Designing a nanobody against a bacterial YkoF domain

The target is a bacterial protein containing a putative thiamin/hydroxymethyl pyrimidine-binding YkoF domain, and the binder is a nanobody.

Target sequence: MQATVEISLYPLTDDYESVVLAFLDDLEQEESITFSTNGMSTQIFGEAADIFAAVGRQFEKVQETGKAILVLKAGPGKLRYEGRHSRKL

Starting design: EVQLQESGGGLVQAGGSLRLSCAASGSTSSFAMMGWYRQAPGKQREVVAVIILGVIIEYVDSVKGRFTISRDNAKNTVYLQMNSLKPEDTAVYYCNVVTEENLYKLEWGKGTLVTVSS

A model of the two together, with the target as the first chain:
């Protein structure tokens, strides 16, 4: 089923920014999903099983270099609002 | 720019207590993470305690049961209550924050020295 998952990663290491950026770089290599990142979070779109599998792989990978907390929210469908409350920057 | 002001460090005997405070200012957005790291002489900086999204709390194993992190959202202030202090807790303690507008950047305070004598 189509799903949207929003994630935020919080590495518990002093190289915080590098770990976040590497995680996003690796997530970008997952071909079964699409995603959009802003300064607040990353929104991921695709089949629910594919999203959780991709996030699961990357979550395990990031723990190998240091402890990190992953926060996520999930909902059914493609939950990308681009209606009248959006402003172009 | 975010500015972080630590206070509450000092010299204490083993078994004693200290309470660290850190006030965050200079940002109009909320803080997604607030916490404390420390650096002991000759060692790398390590996480001590963090609060993420006001509800997720993590401690390094060596301080569990002895240290308590808390925050006052109205004052954008994070606290570290340090009980049962040991000489191994001697370090510079740094306040840290991550703003909700920039989740990839960890902001650092200048640090406050905690010395635990035996």
């Amino acid at each position: 089923m189509q799903a949207t998952v929003e994630i935020s990663l919080y590495p518990l290491t002093d190289d915080y920014e590098s770990v976040v950026l590497a995680f996003l770089d690796d997530l970008e290599q997952e071909e079964s999903i699409t995603f959009s990142t802003n300064g607040m979070s990353t929104q991921i779109f695709g089949e629910a099983a594919d999203i959780f599998a991709a996030v699961g792989r990357q979550f395990e990978k990031v723990q190998e270099t240091g402890k990190a907390i992953l926060v996520l929210k999930a909902g059914p469908g493609k939950l990308r609002y681009e209606g009248r409350h959006s402003r172009k920057l | 720019e975010v500015q972080l002001q630590e206070s509450g460090g000092g010299l204490v005997q083993a078994g004693g207590s200290l309470r660290l405070s850190c006030a965050a200012s200079g940002s109009t957005s909320s803080f997604a993470m607030m916490g404390w790291y420390r650096q002991a002489p000759g060692k790398q900086r390590e996480v001590v305690a963090v609060i993420i999204l006001g509800v997720i709390i993590e401690y390094v194993d060596s301080v569990k049961g002895r240290f308590t992190i808390s925050r006052d959202n109205a004052k954008n202030t994070v606290y570290l209550q340090m009980n049962s202090l040991k000489p191994e807790d001697t370090a510079v303690y740094y306040c840290n924050v991550v703003t909700e507008e920039n989740l990839y950047k960890l902001e650092w305070g200048k640090g406050t020295l905690v010395t635990v004598s035996s």

Every structure and effect described here is computed, not measured. Residues are numbered sequentially along each chain, without an antibody numbering scheme.

The starting design uses all three binding loops. In CDR1, A32 and M33 rest against the target's Y10, and M33 also reaches Y16. CDR2 covers target residues Y10, L12, I69 and V71. CDR3 lies against the target's Y16, V20 and M40, with the backbone of binder L103 hydrogen bonding to Y16 and G39. Framework residues Y37, R45, V47 and W108 meet the target loop from L12 to D14.

Trial 1. M33W, V98D and K105F, compared with the starting design, produce far looser predicted binding. The model cannot place this variant reliably. Binder M33 and V98 both lay against the target's Y16, so a bulky tryptophan and a charged aspartate may disrupt a snug hydrophobic patch. K105 only grazed the target, but no edit can be singled out.

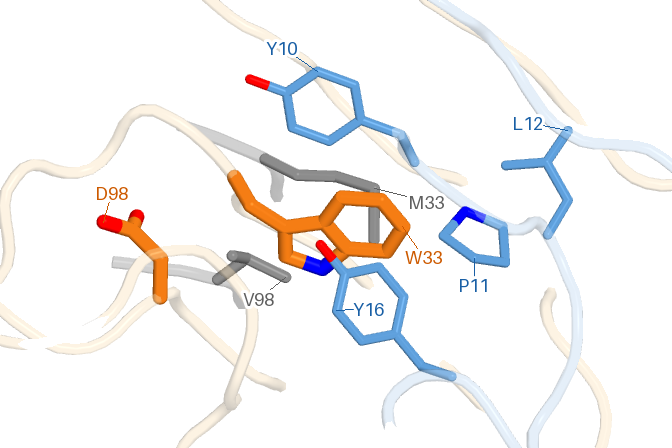
M33W and V98D near target Y10, L12 and Y16, with old side chains gray, new ones orange and target residues blue. Here and below, any dashes link polar atoms that lie close in one sampled model; a bond that most other predictions lack is treated as absent in the text.

Trial 2. Once M33I and Y104F are introduced, the design is predicted to be a weaker binder. I33 still touches the target's Y10 and Y16, while F104 extends beyond V20 to L21, L24 and G39. Binder A32 loses Y10, although L53 and L103 pick it up. These contacts do not explain the decline, and the starting design stays the current lead.

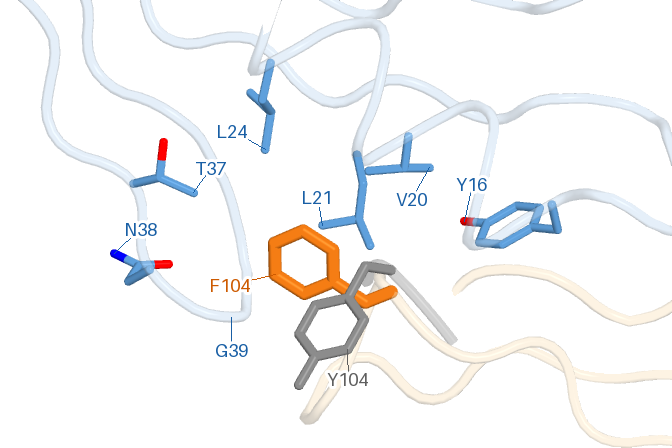
Y104F beside target V20, L21, L24 and G39.

Trial 3. The model says A32N and L103I strengthen the interface. Asparagine keeps alanine's contact with the target's Y10 and adds a hydrogen bond to it, a natural use for an amide beside a tyrosine. I103 retains the backbone bonds and the contact with target M40, and also reaches S8. Either edit could be responsible, and both enter the current lead.

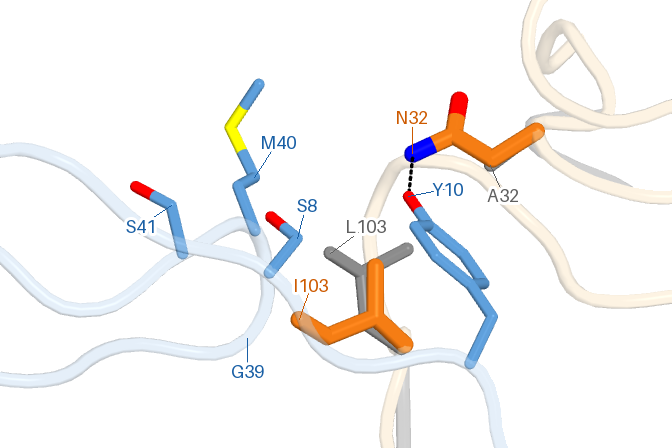
L103I and A32N with target S8, Y10, G39 and M40.

Trial 4. V98Q gives looser predicted binding than the current lead. Glutamine still touches the target's Y16, but binder N32 loses its hydrogen bond to Y10 and I103 loses its backbone bond to Y16. A longer, polar side chain probably unsettles its neighbors where the compact valine fits. V98 stays.

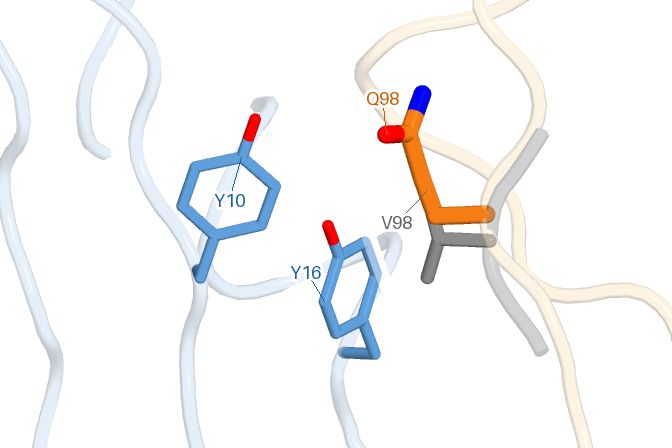
V98Q next to target Y10 and Y16.

Trial 5. With S29F, T99S and I103P, the nanobody becomes a weaker binder in the prediction. Binder positions 29 and 99 make no lasting contact before or after. P103 touches the target's G39 and M40 but lacks the backbone bonds to Y16 and G39, and binder Y104 lets go of N38 and G39. CDR3 seems less well seated, though the cause could be any of the edits. None is kept.

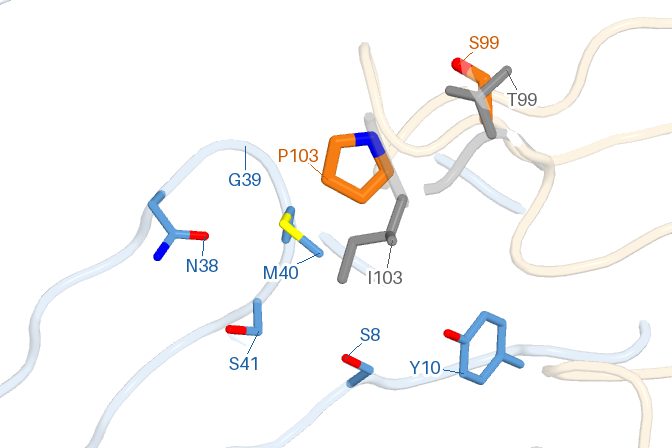
I103P and T99S near target S8, N38, G39 and M40.

Trial 6. According to the model, I52V and Y104Q leave the interface about as strong as before. The smaller V52 still reaches the target's Y10 and I69. In the current lead, binder Y104 touches target V20, L24, N38 and G39 and hydrogen bonds to T37 and the N38 backbone. Glutamine keeps only V20 and the N38 bond, hinting that much of tyrosine's network is dispensable. The lead is unchanged.

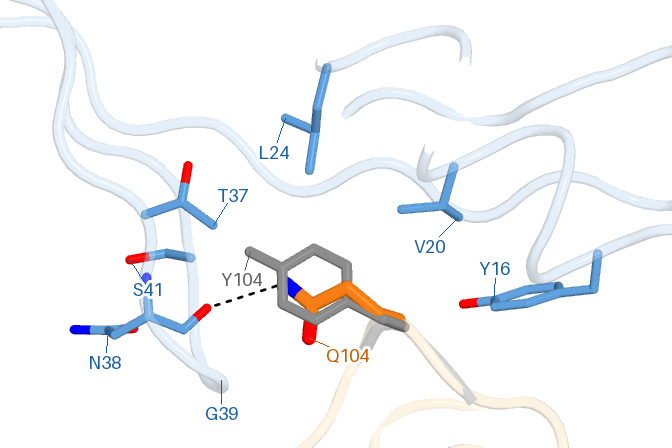
Y104Q among target V20, L24, T37 and N38.

Trial 7. L53F in CDR2 produces predicted binding roughly equivalent to the current lead's. Phenylalanine keeps leucine's contact with the target's V71 and adds Y10. There appears to be room for a larger hydrophobic group, but no clear reward for it, so L53 stays.

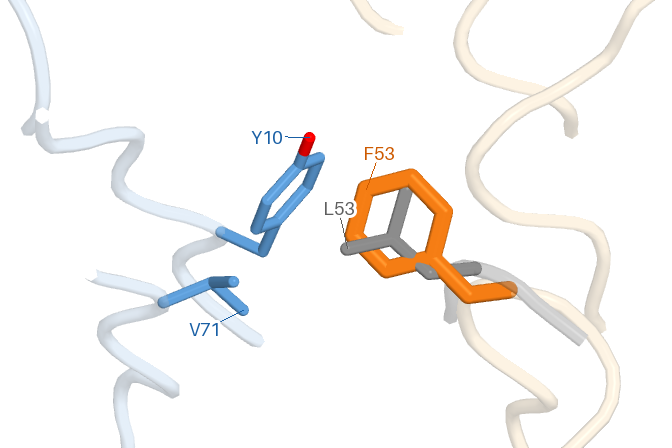
L53F with target Y10 and V71.

Trial 8. Once L53A and L106P are in place, the design is expected to bind more weakly. Alanine is too short to keep hold of the target's V71, while P106 still touches Y16. The lost hydrophobic contact is a plausible cause, but proline could also constrain the end of CDR3. Both edits are dropped.

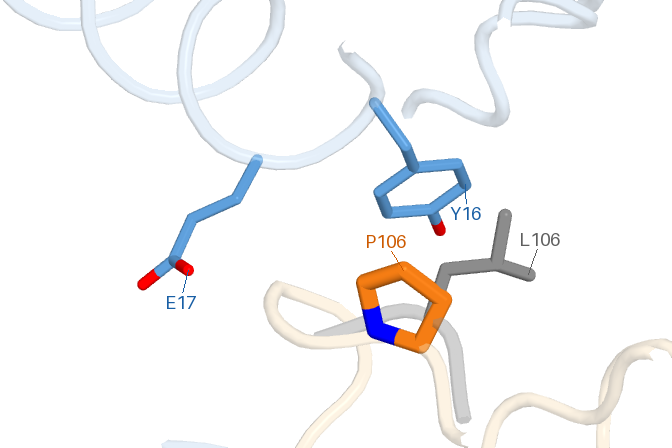
L106P beside target Y16 and E17.

Trial 9. The model says N32Y and M33T greatly weaken the interface. No dependable bound arrangement emerges. Both original residues touched the target's Y10, with N32 hydrogen bonding to it. A large ring at 32 may crowd that tyrosine, and a short threonine at 33 may leave a gap. The current lead stands.

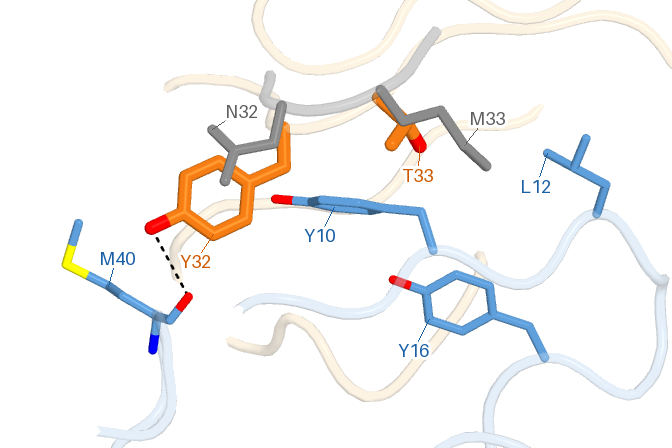
N32Y and M33T near target Y10, L12 and Y16.

Trial 10. I52R and I103K, set against the current lead, produce much looser predicted binding. The model finds no convincing placement. Binder I52 lay against the target's Y10 and I69, and I103 against S8 and M40. Positive charges probably suit these uncharged surfaces poorly, although the two edits cannot be separated. Both isoleucines stay.

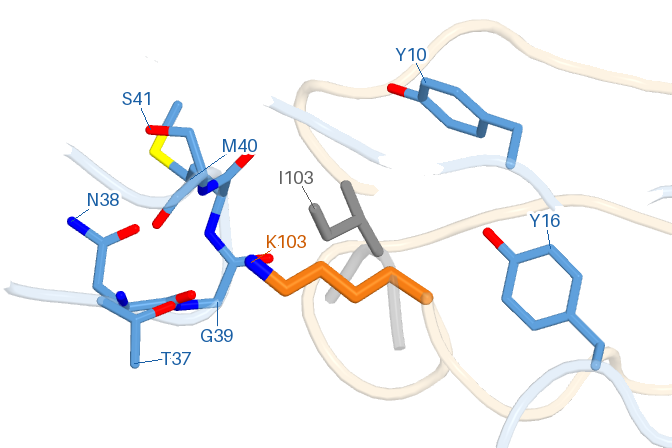
I103K laid onto the earlier design's pose, with target Y10, Y16, G39 and M40.

Trial 11. With I103P alone, the design is predicted to be neither a tighter nor a weaker binder. Proline has no backbone NH to donate, and the bond to the target's G39 disappears, along with the S8 and M40 contacts. The backbone bond to Y16 survives. Proline alone therefore seems insufficient to explain trial 5, pointing to the other edits or the combination. I103 is retained.

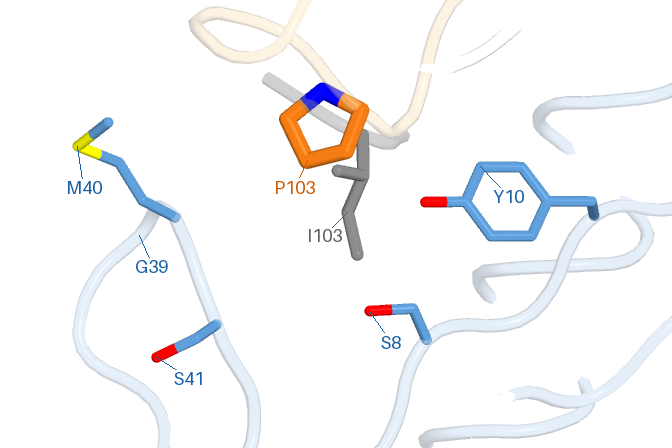
I103P with target S8, G39 and M40.

Trial 12. In the model, I56Y, E101D and I103L weaken the interface. L103 reproduces isoleucine's contacts, and binder position 101 only brushes the target's G39 and M40 with either acid. The visible loss is at 56, where tyrosine fails to keep the contact with target I69. That makes I56Y the likeliest cause, though it is not isolated. The edits are discarded.

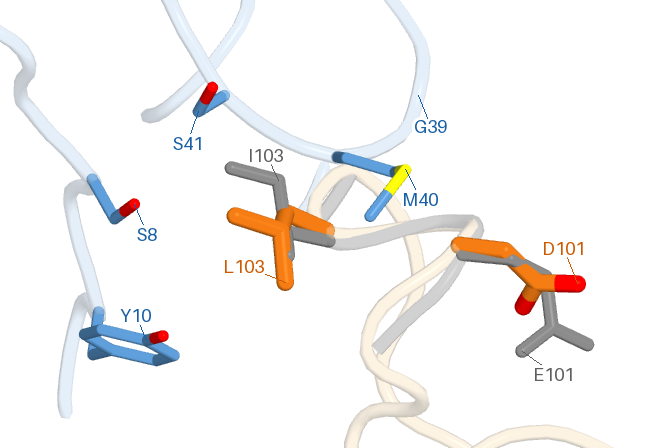
I103L and E101D near target S8, G39 and M40.

Trial 13. Y104N yields about the same predicted binding as the current lead. Asparagine touches only the target's V20, giving up the hydrogen bonds to T37 and N38 and tyrosine's other contacts. As in trial 6, those interactions appear to add little net benefit. Y104 remains in the lead.

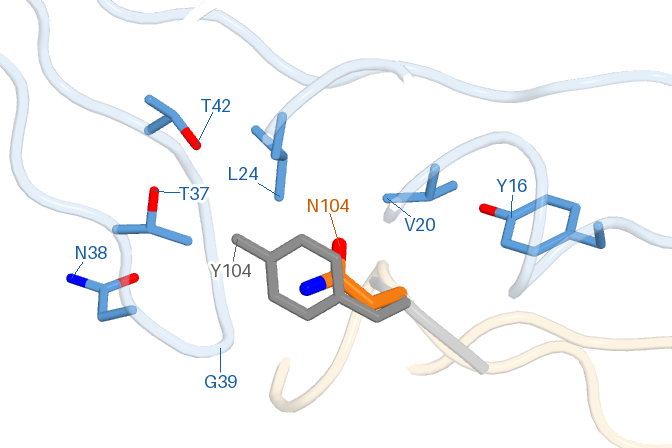
Y104N beside target V20, L24, T37 and N38.

Trial 14. Once L106S is introduced, the nanobody becomes a tighter binder by prediction. Serine still touches the target's Y16, and binder Y104 gains a hydrogen bond to the backbone of target S41. The smaller, polar side chain may let CDR3 settle more comfortably, though the contacts do not establish why. S106 joins the current lead.

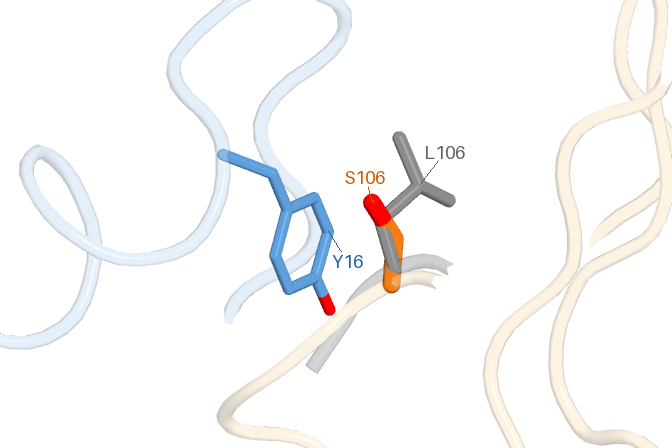
L106S against target Y16.

Trial 15. The model says V50Y weakens the interface. Tyrosine keeps valine's contact with the target's L12 and reaches I69, but its neighbors suffer. Binder Y37 loses its hydrogen bond to the T13 backbone, and binder E58 loses both L12 and a salt bridge with target K67. The ring is probably too bulky for this spot, and V50 stays.

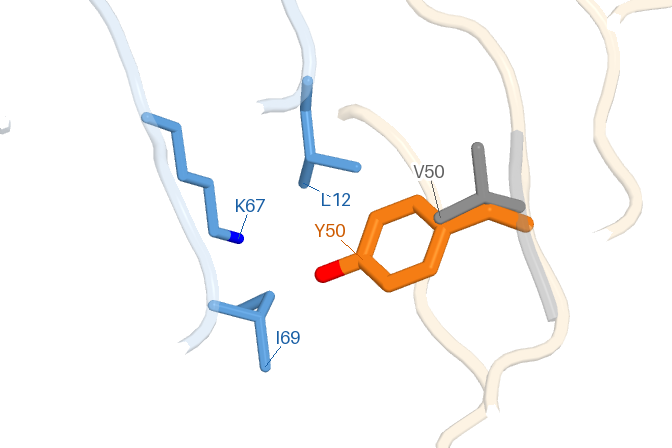
V50Y among target L12, K67 and I69.

Trial 16. L53I, I103F and S106A together produce looser predicted binding than the current lead. I53 and A106 keep their respective target partners, V71 and Y16. F103 holds its backbone bonds and spreads onto target V20, T37 and S41. However, binder M33 loses Y16, and Y104 loses L24 and the N38 bond. The ring may displace its neighbors, or losing serine may matter. None is carried forward.

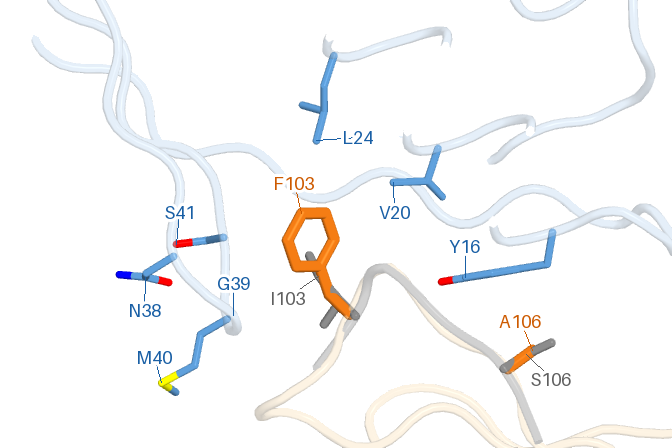
I103F and S106A near target Y16, V20, G39 and M40.

Trial 17. With S30G, E100R and Y104I, the design is predicted to become a tighter binder. Binder position 30 stays clear of the target. R100 rests against target M40, which glutamate only skimmed. I104 trades tyrosine's hydrogen bonds for hydrophobic contact with V20 and L21 on the target's helix, while binder I103 gains Y10 and K105 gains E17. The credit cannot be divided, and all three edits enter the current lead.

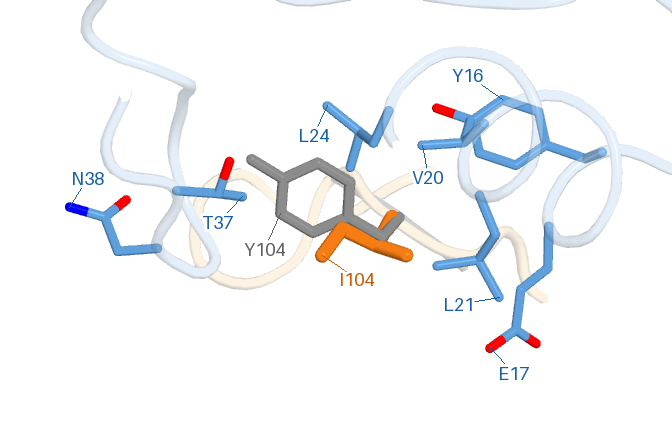
Y104I with target E17, V20, L21 and L24.

Trial 18. The model says I56N weakens the interface. Isoleucine sat against the target's I69, whereas asparagine hardly reaches it, and binder M33 also loses Y16. Together with trial 12, this suggests that an aliphatic side chain best matches this hydrophobic spot on the strand. I56 stays.

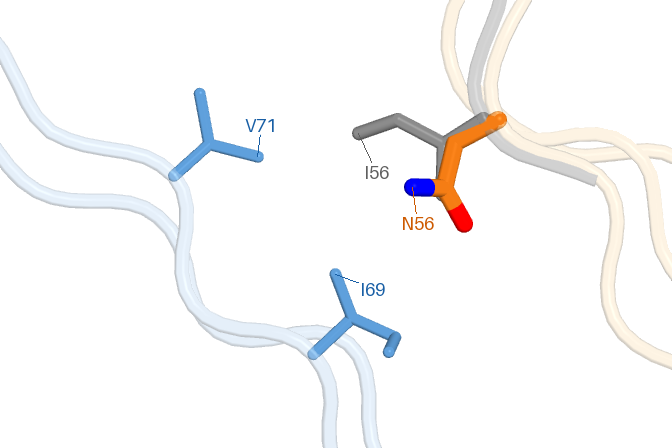
I56N beside target I69 and V71.

Trial 19. N32Q, I104R and S106I, compared with the current lead, produce far looser predicted binding. The variant cannot be positioned with any assurance. Glutamine may be too long for the hydrogen bond to the target's Y10, arginine brings charge to target V20 and L21, and isoleucine restores bulk beside Y16. Any of these could contribute, and all are dropped.

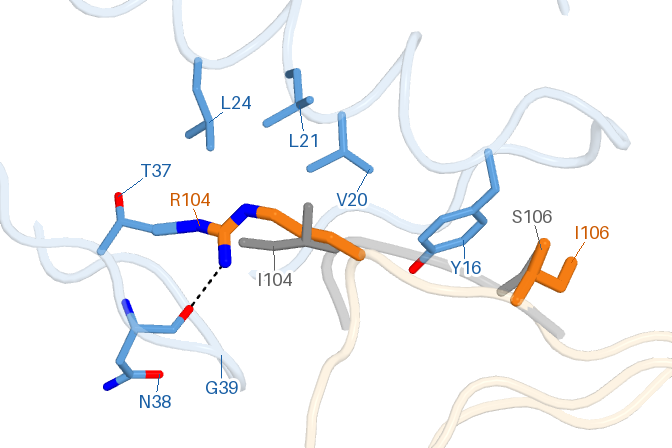
I104R and S106I near target Y16, V20 and L21.

The best design overall is the one from trial 17, carrying S30G, A32N, E100R, L103I, Y104I and L106S. It is predicted to bind far better than the start, although confidence in its modelled interface is only moderate.

Final design: EVQLQESGGGLVQAGGSLRLSCAASGSTSGFNMMGWYRQAPGKQREVVAVIILGVIIEYVDSVKGRFTISRDNAKNTVYLQMNSLKPEDTAVYYCNVVTRENIIKSEWGKGTLVTVSS

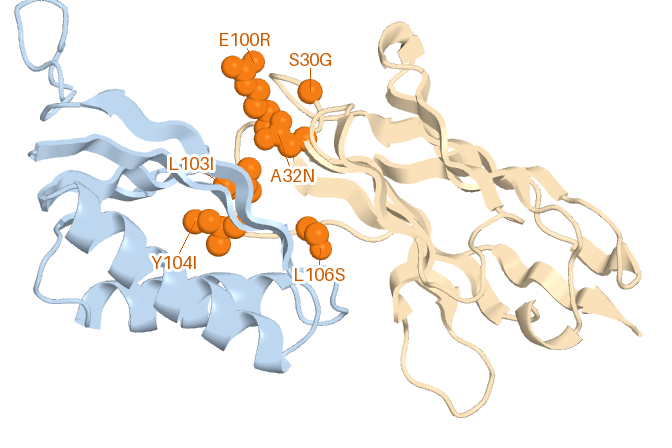
The final complex, with the target pale blue, the binder pale orange and side chains that differ from the start shown as orange spheres.

What the predictions favor against this target is a close fit around its Y10 and Y16. That means asparagine at binder position 32 to hydrogen bond with Y10, methionine at 33 to span both rings, and compact valine at 98 and small serine at 106 beside Y16. Isoleucine at 103 covers target M40 while its backbone bonds to Y16 and G39, although proline is tolerated. Position 104 meets target V20 and accepts several uncharged side chains. Isoleucine there and arginine at 100 belong to the best combination, though neither was tested alone.

On the CDR2 side, the predictions favor modest hydrophobic residues: V50 against target L12, I52 and I56 against I69, and leucine or phenylalanine at 53 against V71. The framework supports these, with binder Y37 bonding to the target's T13 backbone and R45 forming a salt bridge with D14.

The clearest things to avoid are a bulky ring at binder position 50 and polar amides at 56 or 98. Charges at 52, 98, 103 or 104 and large rings at 32 or 33 are also suspect, though they appear only in combined edits. Extra contacts bring no reliable predicted gain, especially when neighboring residues lose theirs.